The target is a guanylate cyclase domain-containing protein from Flavobacteriales, and the sequence used here may be just one domain of it. The site is a broad surface, mostly helical with some strands and loops, where aromatic and aliphatic side chains lie among charged ones. The binder is a miniprotein of 64 residues in three helices. All structures and binding effects described here are predicted by computation, and none has been measured in a laboratory.

Target sequence: MANLEQIKTLNLKYNKASAFTRSFITFSINESLDSKNIELSIQNKINSLGTNFVQYFDDGKDADVALLFIDICDFSSKNSHLNGKQISAFFDEYYDLVIPIIYEFGGEIDKIIGDGIICLFGQPFLNKSINECILEADKCAKKIIVETKKKDKFKSKIAFHFGKINYFRNKSAFYNELTIVGKPLTELFRLESISENEKINYFVKYSYINNWNASLNQNTVLWSLEDIKPITTDLKGVDYKYTQTNKYYI

Starting binder sequence: ETVHEVAEEIIEFLYDALDLARRLGRPDVVRMLRRLIRYAERGRNPFSKLVRILQFLRRYRARQ

Predicted complex (target, then binder):
């Protein structure tokens, strides 16, 4: 008897790759396999990302994005005894856990800084409204906290922010990547520096909350927004006066 | 669809096209695809892979 999972896998592959599958049949029958037709097939697939994708590549546009800074709780104090190979293996295991979750919700990794991962949710990487990108980032952040809590060594903290950023492209022959700049990124770094362990951390501008965090939690059973706290340290370049945290309860 | 999903599908397509080019006896296409795949795989993330793929194809077309 056929294995149900094998049947599901085959059906998914044929459905997802149907355009490419037809291209291969055409190539075989017509001997039309050349650089031009390969490029056309790729371009047709890239068009599914929307008409603006190429503009972000060439023009260095703005985008409204959600931002996460994901960090390992107490990494330095818990792991000061590890040598370079042990640290590298530790981070590889952590990245294998966290990075697939980021991609599952449509995030794009901006940079990895030791035990920290910065990712974003927005154009051109996620073709959704800013509100939808915030919802995906929230789902991502929550899943990361839950999954990393299962292993004491990987317990994480997350700074969650959003705003308008700029893309620009380096023109170096050796580095041809999009780079992000903007005040929200600076604010994200400041928020991370005061972030509480095993929580999602936010800036709040006023002592009375706007309702966006509460809206994000309406469909969660085991998450609780904690009381708003004043910022007690001098955070250079930050116009926020308060923070708030979201905590996972079993 | 996300950039990650599109990049994975395009990379898979390139490997499948390479295999087909070998079966069809097209050494010019095999050579081009091997170079393209190598260049694309140097991209550190899905977006960078797509950028590299587009750059390679634009440059290759310009030489035709």
């Amino acid at each position: 008897m056929a294995n149900l999972e094998q049947i599901k896998t085959l059906n998914l592959k044929y459905n997802k790759a149907s355009a490419f599958t037809r291209s291969f049949i055409t190539f075989s029958i017509n001997e039309s396999l050349d650089s031009k037709n390969i490029e056309l097939s790729i371009q047709n697939k890239i068009n599914s990302l929307g008409t603006n994708f190429v503009q972000y590549f060439d023009d260095g546009k703005d985008a409204d994005v959600a931002l996460l800074f994901i960090d390992i709780c107490d990494f330095s104090s818990k792991n000061s005894h590890l040598n370079g190979k042990q640290i590298s293996a530790f981070f590889d295991e952590y990245y294998d856990l966290v990075i697939p979750i980021i991609y599952e919700f449509g995030g794009e990794i901006d940079k990895i800084i030791g035990d920290g991962i910065i990712c974003l949710f927005g154009q051109p990487f996620l073709n959704k409204s800013i509100n939808e990108c915030i919802l995906e980032a929230d789902k991502c952040a929550k899943k990361i906290i839950v999954e990393t809590k299962k292993k004491d060594k990987f317990k994480s903290k997350i700074a969650f922010h959003f705003g308008k950023i700029n893309y620009f492209r380096n023109k170096s022959a050796f580095y041809n990547e999009l780079t992000i700049v903007g005040k929200p990124l600076t604010e994200l770094f400041r928020l991370e520096s005061i972030s509480e362990n095993e929580k999602i951390n936010y800036f709040v501008k006023y002592s009375y909350i706007n309702n966006w965090n509460a809206s994000l939690n309406q469909n969660t059973v085991l998450w609780s927004l904690e009381d708003i706290k004043p910022i007690t340290t001098d955070l250079k370049g930050v116009d926020y006066k308060y923070t708030q945290t979201n905590k996972y309860y079993i | 669809e996300t950039v990650h999903e599109v990049a994975e599908e395009i990379i898979e397509f390139l490997y499948d096209a390479l295999d087909l080019a070998r079966r069809l006896g097209r050494p010019d296409v095999v050579r081009m695809l091997r170079r393209l795949i190598r260049y694309a795989e140097r991209g550190r993330n899905p977006f960078s892979k797509l950028v590299r793929i587009l750059q390679f194809l634009r440059r290759y077309r310009a030489r035709q």

At the start, the binder's helix 1 lays Val6, Ile10 and Phe13 along a stretch that includes target Phe24, Ile42, Ile46 and Leu49. Helix 2 meets target Ser35 and Ile38, while helix 3 brings Phe47, Leu50 and Val51 to the patch around target Phe53 and Phe57. Each variant is made from the best design so far, called the reference, and judged against it. Mutations are always in the binder, and target residues are marked as such.

Q: What happens when Ala17 goes to Ser in helix 1, with Val51 to Tyr and Gln55 to Glu in helix 3?

A: The set is predicted to be harmless but brings no clear gain, so the start remains the reference. Tyr51 keeps the valine's contact with target Phe57, reaches target Leu178 and hydrogen-bonds to target Arg169. Glu55 forms a salt bridge with that arginine, which the glutamine only grazed. However, Ser17 gives up the alanine's packing against target Phe24, and binder Glu1 loses its hydrogen bond to target Ser48. Gains and losses may cancel.

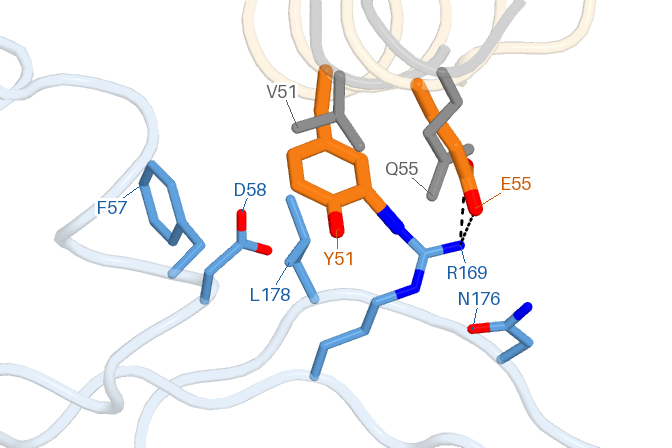
Val51 to Tyr and Gln55 to Glu, with old side chains in gray, new ones in orange, and target residues including Phe57, Arg169 and Leu178 in blue. Dashes in these pictures mark polar contacts in a single prediction; the text follows the consensus of the predictions, so the two can differ.

Q: How does helix 1 take Glu12 to Leu together with Phe13 to Leu?

A: This variant is a poorer predicted binder and is dropped. In the reference, Glu12 hardly meets the target, whereas Phe13 nestles among target Phe20, Phe24, Phe27, Ser41 and Ile42. A leucine probably fills that aromatic hollow less well, but the variant has no reliable modelled position in which to check this.

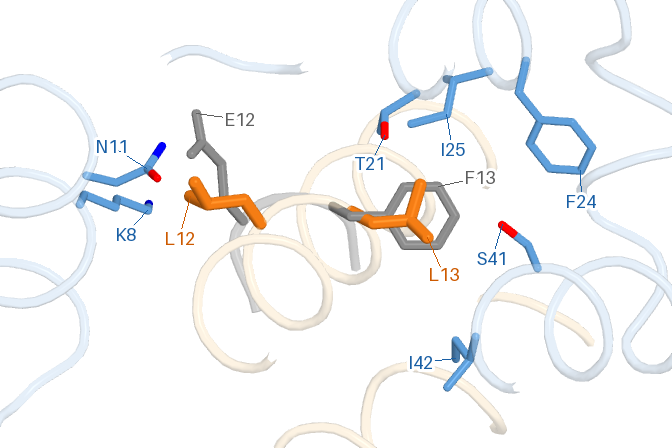
Phe13 to Leu and Glu12 to Leu, with target residues including Thr21, Phe24, Ile25 and Ile42.

Q: What about one mutation in each helix: Ala21 to Val, Leu33 to Ile and Leu57 to Glu?

A: The combination is predicted to be very harmful, and the reference stands. The variant cannot be placed with confidence, so only the old contacts offer clues. Ala21 skims target Leu33, binder Leu33 rests on target Ile38, and Leu57 lies against target Glu39. A glutamate at 57 might repel that acid, and the beta-branched valine and isoleucine may also suit their helices less well.

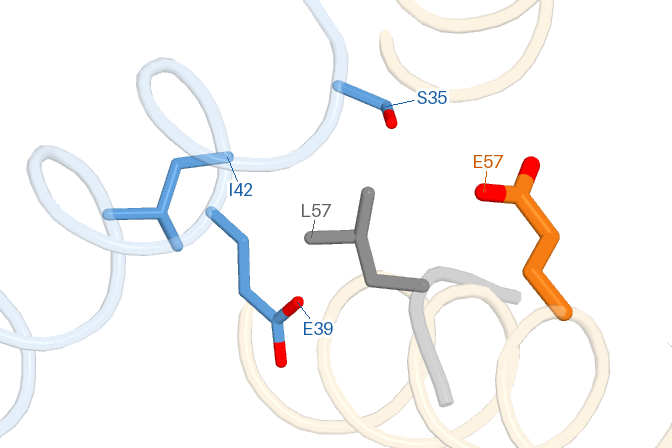
Leu57 to Glu, with the variant overlaid on the reference pose beside target Ser35, Glu39 and Ile42.

Q: Suppose Val6 goes to Leu in helix 1, and Asn45 to Leu in the loop before helix 3. What follows?

A: The result is a much poorer predicted binder, which is set aside. No dependable complex emerges. In the reference, Val6 fits against target Lys45, Ile46 and Leu49, where a longer side chain could be crowded. Asn45 lies loosely near target Glu108 and Glu177, a polar setting that may not welcome leucine. Either mutation could be responsible.

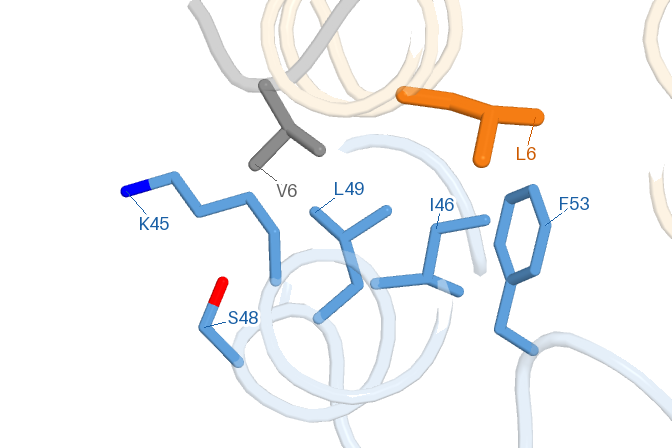
Val6 to Leu, superimposed on the reference pose, with target residues including Lys45, Ile46 and Leu49.

Q: And if Val6 to Leu comes instead with Phe47 to Trp and Leu57 to His, both in helix 3?

A: This too is predicted to be very harmful and is not kept. Its placement on the target is again uncertain. Phe47 normally sits against target Phe53, Phe125 and Leu178, which may leave too little room for tryptophan, and histidine makes position 57 more polar. Leu6 is common to this variant and the previous one, which casts suspicion on it without isolating it.

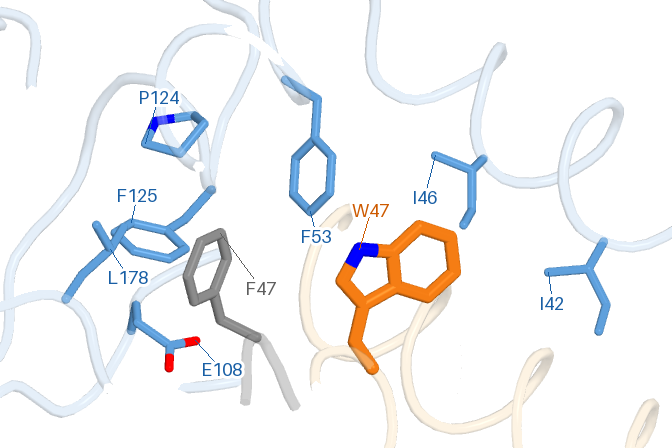
Phe47 to Trp, laid onto the reference pose, with target residues including Phe53, Phe125 and Leu178.

Q: What comes of pairing Asp16 to Val in helix 1 with Val51 to Tyr?

A: This variant is a better predicted binder and becomes the reference, carrying both mutations forward. Asp16 held a charge against the ring of target Phe24, whereas Val16 meets target Tyr14, Thr21 and Ile25, largely nonpolar company that should suit it. Nearby, binder Glu9 and Glu12 pick up contacts in the loop containing target Ala17 and Ser18, although binder Thr2 and Val29 lose their packing. Tyr51 again touches target Phe57 and hydrogen-bonds to target Arg169. Since the earlier variant with Tyr51 only broke even, Val16 plausibly matters, but the credit cannot be divided.

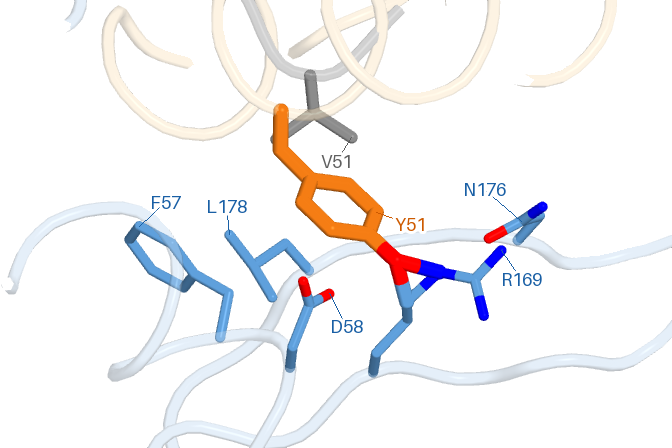
Val51 to Tyr, with target residues including Phe57, Asp58 and Arg169.

Q: How does the design respond to Glu1 to Gln at its N-terminus, Leu33 to Arg in helix 2 and Arg61 to Ile in helix 3?

A: Together they are predicted to be harmful, and the reference is unchanged. Gln1 hydrogen-bonds to target Lys45, but the glutamate's salt bridge there and its bond to target Ser48 are gone. Ile61 cannot replace the arginine's salt bridge with target Glu39. Arg33 still leans on target Ile38, though it brings a charge to a hydrophobic contact. The lost charge pairs may outweigh a new contact between binder Leu14 and target Ile42.

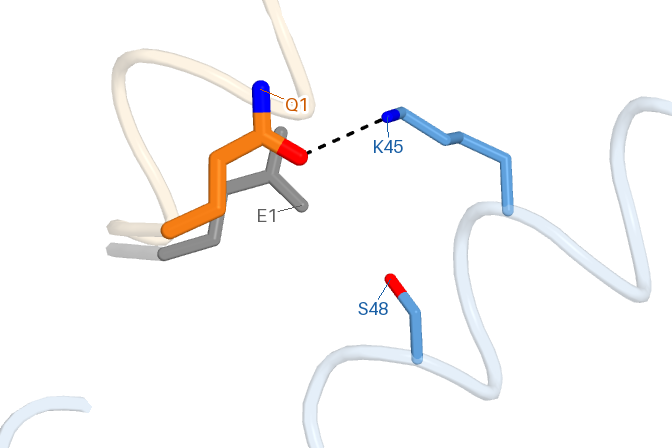
Glu1 to Gln, with target Lys45 and Ser48.

Q: What is the effect of Val16 to Asp, Arg42 to Ala in helix 2, and Tyr51 to Phe?

A: They make a much poorer predicted binder, which is discarded. The restored Asp16 finds no stable partner, and binder Glu9 and Glu12 let go of target Ala17 and Ser18. Phe51 still lies against target Phe57 and Arg169 but lacks the hydroxyl for a hydrogen bond. Arg42 only brushed target Glu177, and the alanine makes no lasting contact. This fits a useful role for Val16, though the other mutations may share the blame.

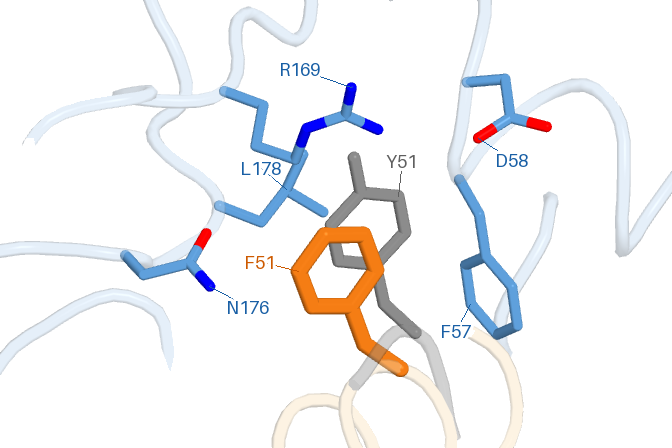
Tyr51 to Phe, with target residues including Phe57, Arg169 and Asn176.

Q: What if Arg26 goes to Ile in the loop after helix 1, and Leu50 to Met in helix 3?

A: The pair is predicted to be harmless, with about the same result as the reference, and is not adopted. Ile26 trades a hydrogen bond to the backbone of target Leu33 for nonpolar contact with that residue. Met50 covers target Ile46 and Phe53 just as the leucine did. Binder Leu20 shifts from target Phe24 and Ile25 to target Leu33. These look like even exchanges.

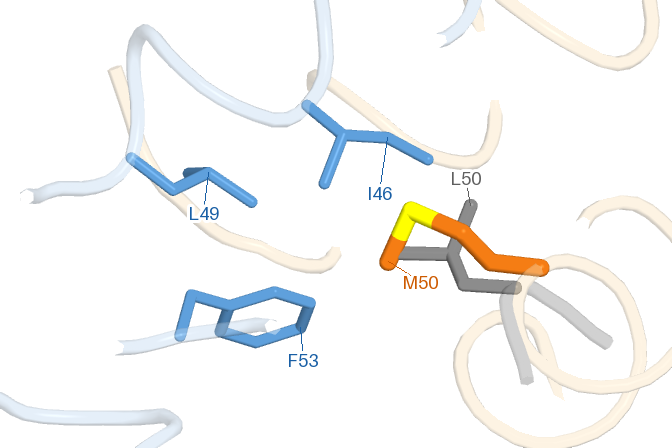
Leu50 to Met, with target Ile46, Leu49 and Phe53.

Q: How do Glu1 to Gln, Pro46 to Ala at the start of helix 3, and Gln55 to Glu fare together?

A: They are predicted to be very helpful, and all three pass into the new reference. Gln1 gives up the salt bridge but hydrogen-bonds to target Lys45 and Ser48, adding a link between main chains at the serine. Glu55 exchanges a hydrogen bond to target Asn176 for a salt bridge with target Arg169, while binder Tyr51 moves its hydrogen bond from that arginine to target Asp58. Ala46 loses the proline's contact with target Tyr103, yet nearby binder Arg44 gains a salt bridge with target Glu177. Removing the rigid proline may let the loop settle. Gln1 and Glu55 have each appeared in a variant that brought no gain, so either Ala46 or the combination may be what matters.

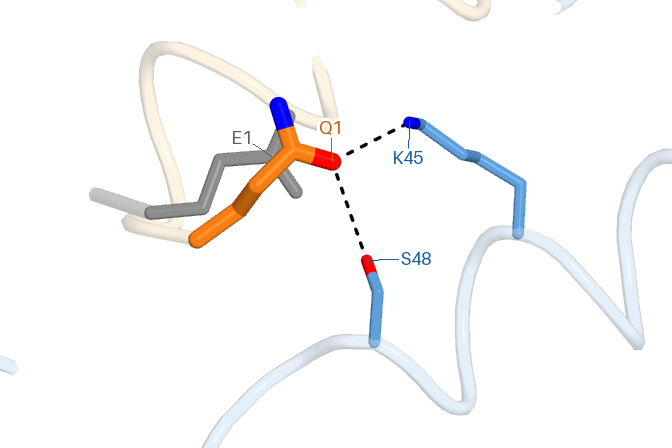
Glu1 to Gln, shown beside target Lys45 and Ser48.

Q: What do His4 to Phe and Asp19 to Glu in helix 1 do alongside Phe47 to Thr?

A: This variant is a much poorer predicted binder and is left behind. Phe4 stays on target Tyr103 but loses a backbone hydrogen bond to target Glu108. Glu19 keeps the salt bridge with target Lys13 but parts from target Tyr14. Thr47 still touches target Phe53, Phe57 and Phe125 without reaching target Leu178, and a small polar side chain probably underfills this hydrophobic pocket. The bridge from binder Arg44 to target Glu177 also disappears.

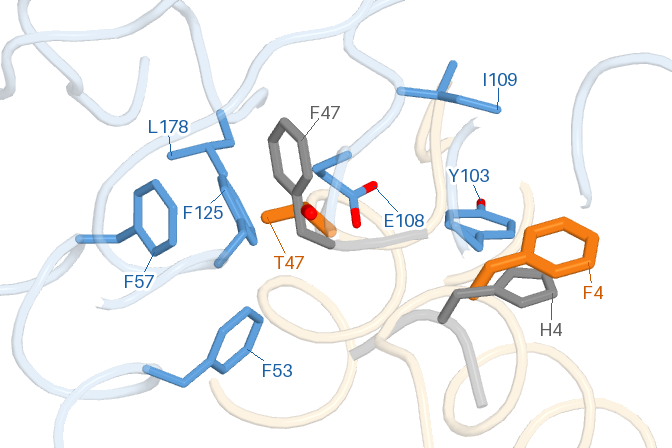
Phe47 to Thr and His4 to Phe, with target residues including Phe53, Tyr103, Phe125 and Leu178.

Q: What about Glu12 to Phe, Arg44 to His in the loop before helix 3, and Phe47 to Ile?

A: The set is predicted to be very harmful, so the reference holds. Arg44 formed salt bridges with target Asp110 and Glu177 and bonded to the backbone of target Asp110 and Leu178, while the shorter histidine scarcely reaches the target. Phe12 meets target Tyr14 and Ala17 but forfeits hydrogen bonds to target Ser18 and Thr21. Ile47, like threonine, misses target Leu178, hinting that hydrophobicity alone is not enough there.

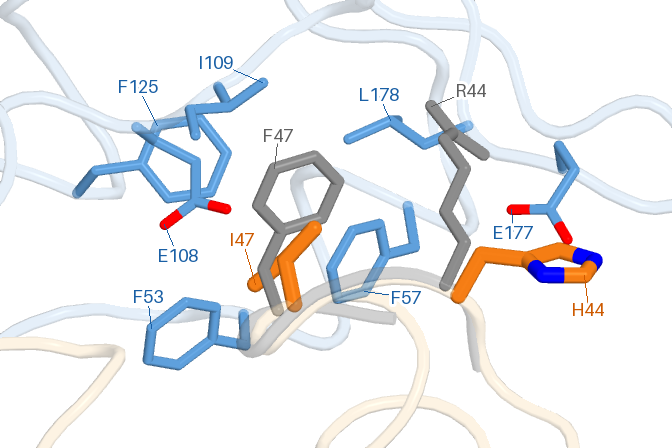
Phe47 to Ile and Arg44 to His, with target residues including Phe53, Phe125, Glu177 and Leu178.

Q: What happens when both connecting loops change, through Arg26 to Glu and Asn45 to Ser?

A: The outcome is a much poorer predicted binder, and neither mutation is retained. Its bound position is too uncertain to read. In the reference, Arg26 hydrogen-bonds to the backbone of target Leu33, and Asn45 now bonds to that of target Ile109 and Asp110. Serine may be too short to do the same. Isoleucine was tolerated at 26 earlier, so any harm there is more likely to come from the acid than from losing arginine.

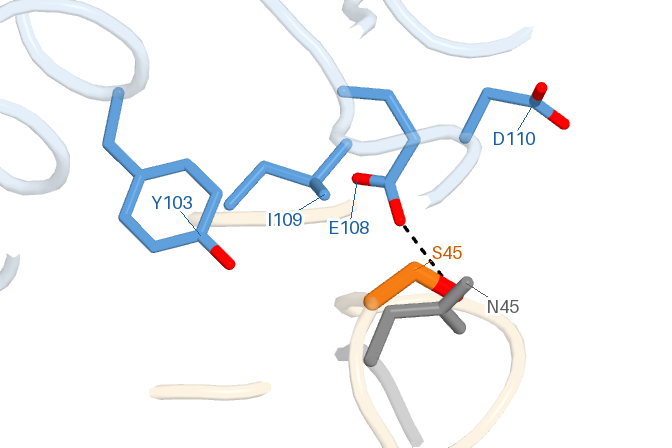
Asn45 to Ser, with target Tyr103, Glu108, Ile109 and Asp110.

Q: How does the binder do with Glu9 to Lys in helix 1, Arg44 to Glu and Tyr51 to Arg?

A: These mutations are predicted to be very harmful as a group and are not carried forward. Lys9 replaces a salt bridge to target Lys45 with a meeting of like charges. Glu44 loses the arginine's network around target Asp110 and Glu177. Arg51 does pair with target Glu177, but it sits near the positive target Arg169 and abandons target Phe53, Val54 and Asp58. Mismatched charge is a likely explanation.

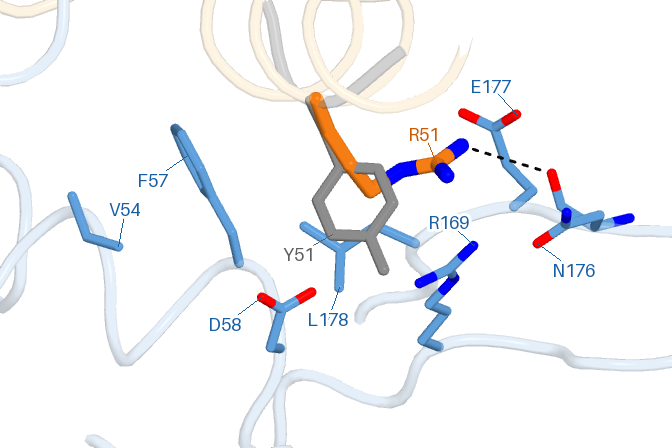
Tyr51 to Arg, with target residues including Asp58, Arg169 and Glu177.

Q: What results from Glu9 to Ile and Ile10 to Met, neighbors in helix 1?

A: This variant is a much poorer predicted binder, and the reference stays. There is no trustworthy model of its complex. Isoleucine cannot make the salt bridge that Glu9 forms with target Lys45, and flexible methionine may fit less snugly than Ile10 against target Ile42, Lys45 and Ile46. Their separate effects are unknown.

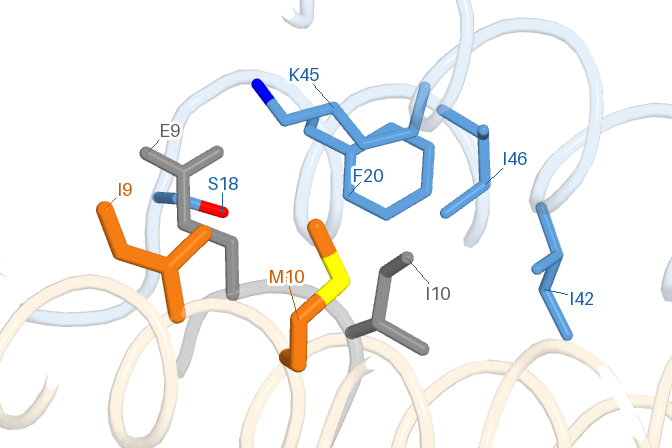
Glu9 to Ile and Ile10 to Met, overlaid on the reference pose, with target residues including Ser18, Ile42, Lys45 and Ile46.

The best design overall carries Glu1 to Gln, Asp16 to Val, Pro46 to Ala, Val51 to Tyr and Gln55 to Glu. It is a much better predicted binder than the start, and its interface is modelled with confidence.

Final binder sequence: QTVHEVAEEIIEFLYVALDLARRLGRPDVVRMLRRLIRYAERGRNAFSKLYRILEFLRRYRARQ

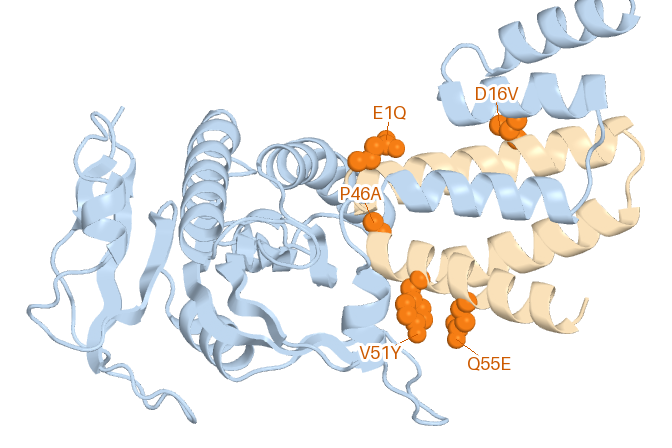
The whole final complex, with the target in pale blue, the binder in pale orange and the side chains that differ from the start as orange spheres.

For this target, the predictions favor a closely fitted hydrophobic center, although mutations always came in groups and each lesson about a single position is an inference. Binder Phe13 and Phe47 occupy the aromatic patches around target Phe24 and Phe53. Val6 and Ile10 supply compact packing along the helix bearing target Lys45, and a small nonpolar residue at 16 suits target Tyr14 and Ile25. Position 51 does best with tyrosine, which offers both a ring and a hydroxyl, while position 50 appears to accept leucine or methionine.

Around that center, the predictions favor complementary charges: acids at 9 and 55 for target Lys45 and Arg169, arginine at 44 for target Asp110 and Glu177, and arginine at 61 for target Glu39. They also favor hydrogen-bonding side chains at 1, 12 and 45, in a design with alanine at 46. They argue against shrinking Phe13, resizing Phe47, enlarging Val6, putting an acid at 16 or 26 or a polar residue at 57, and facing any of the target's charges with one of the same sign.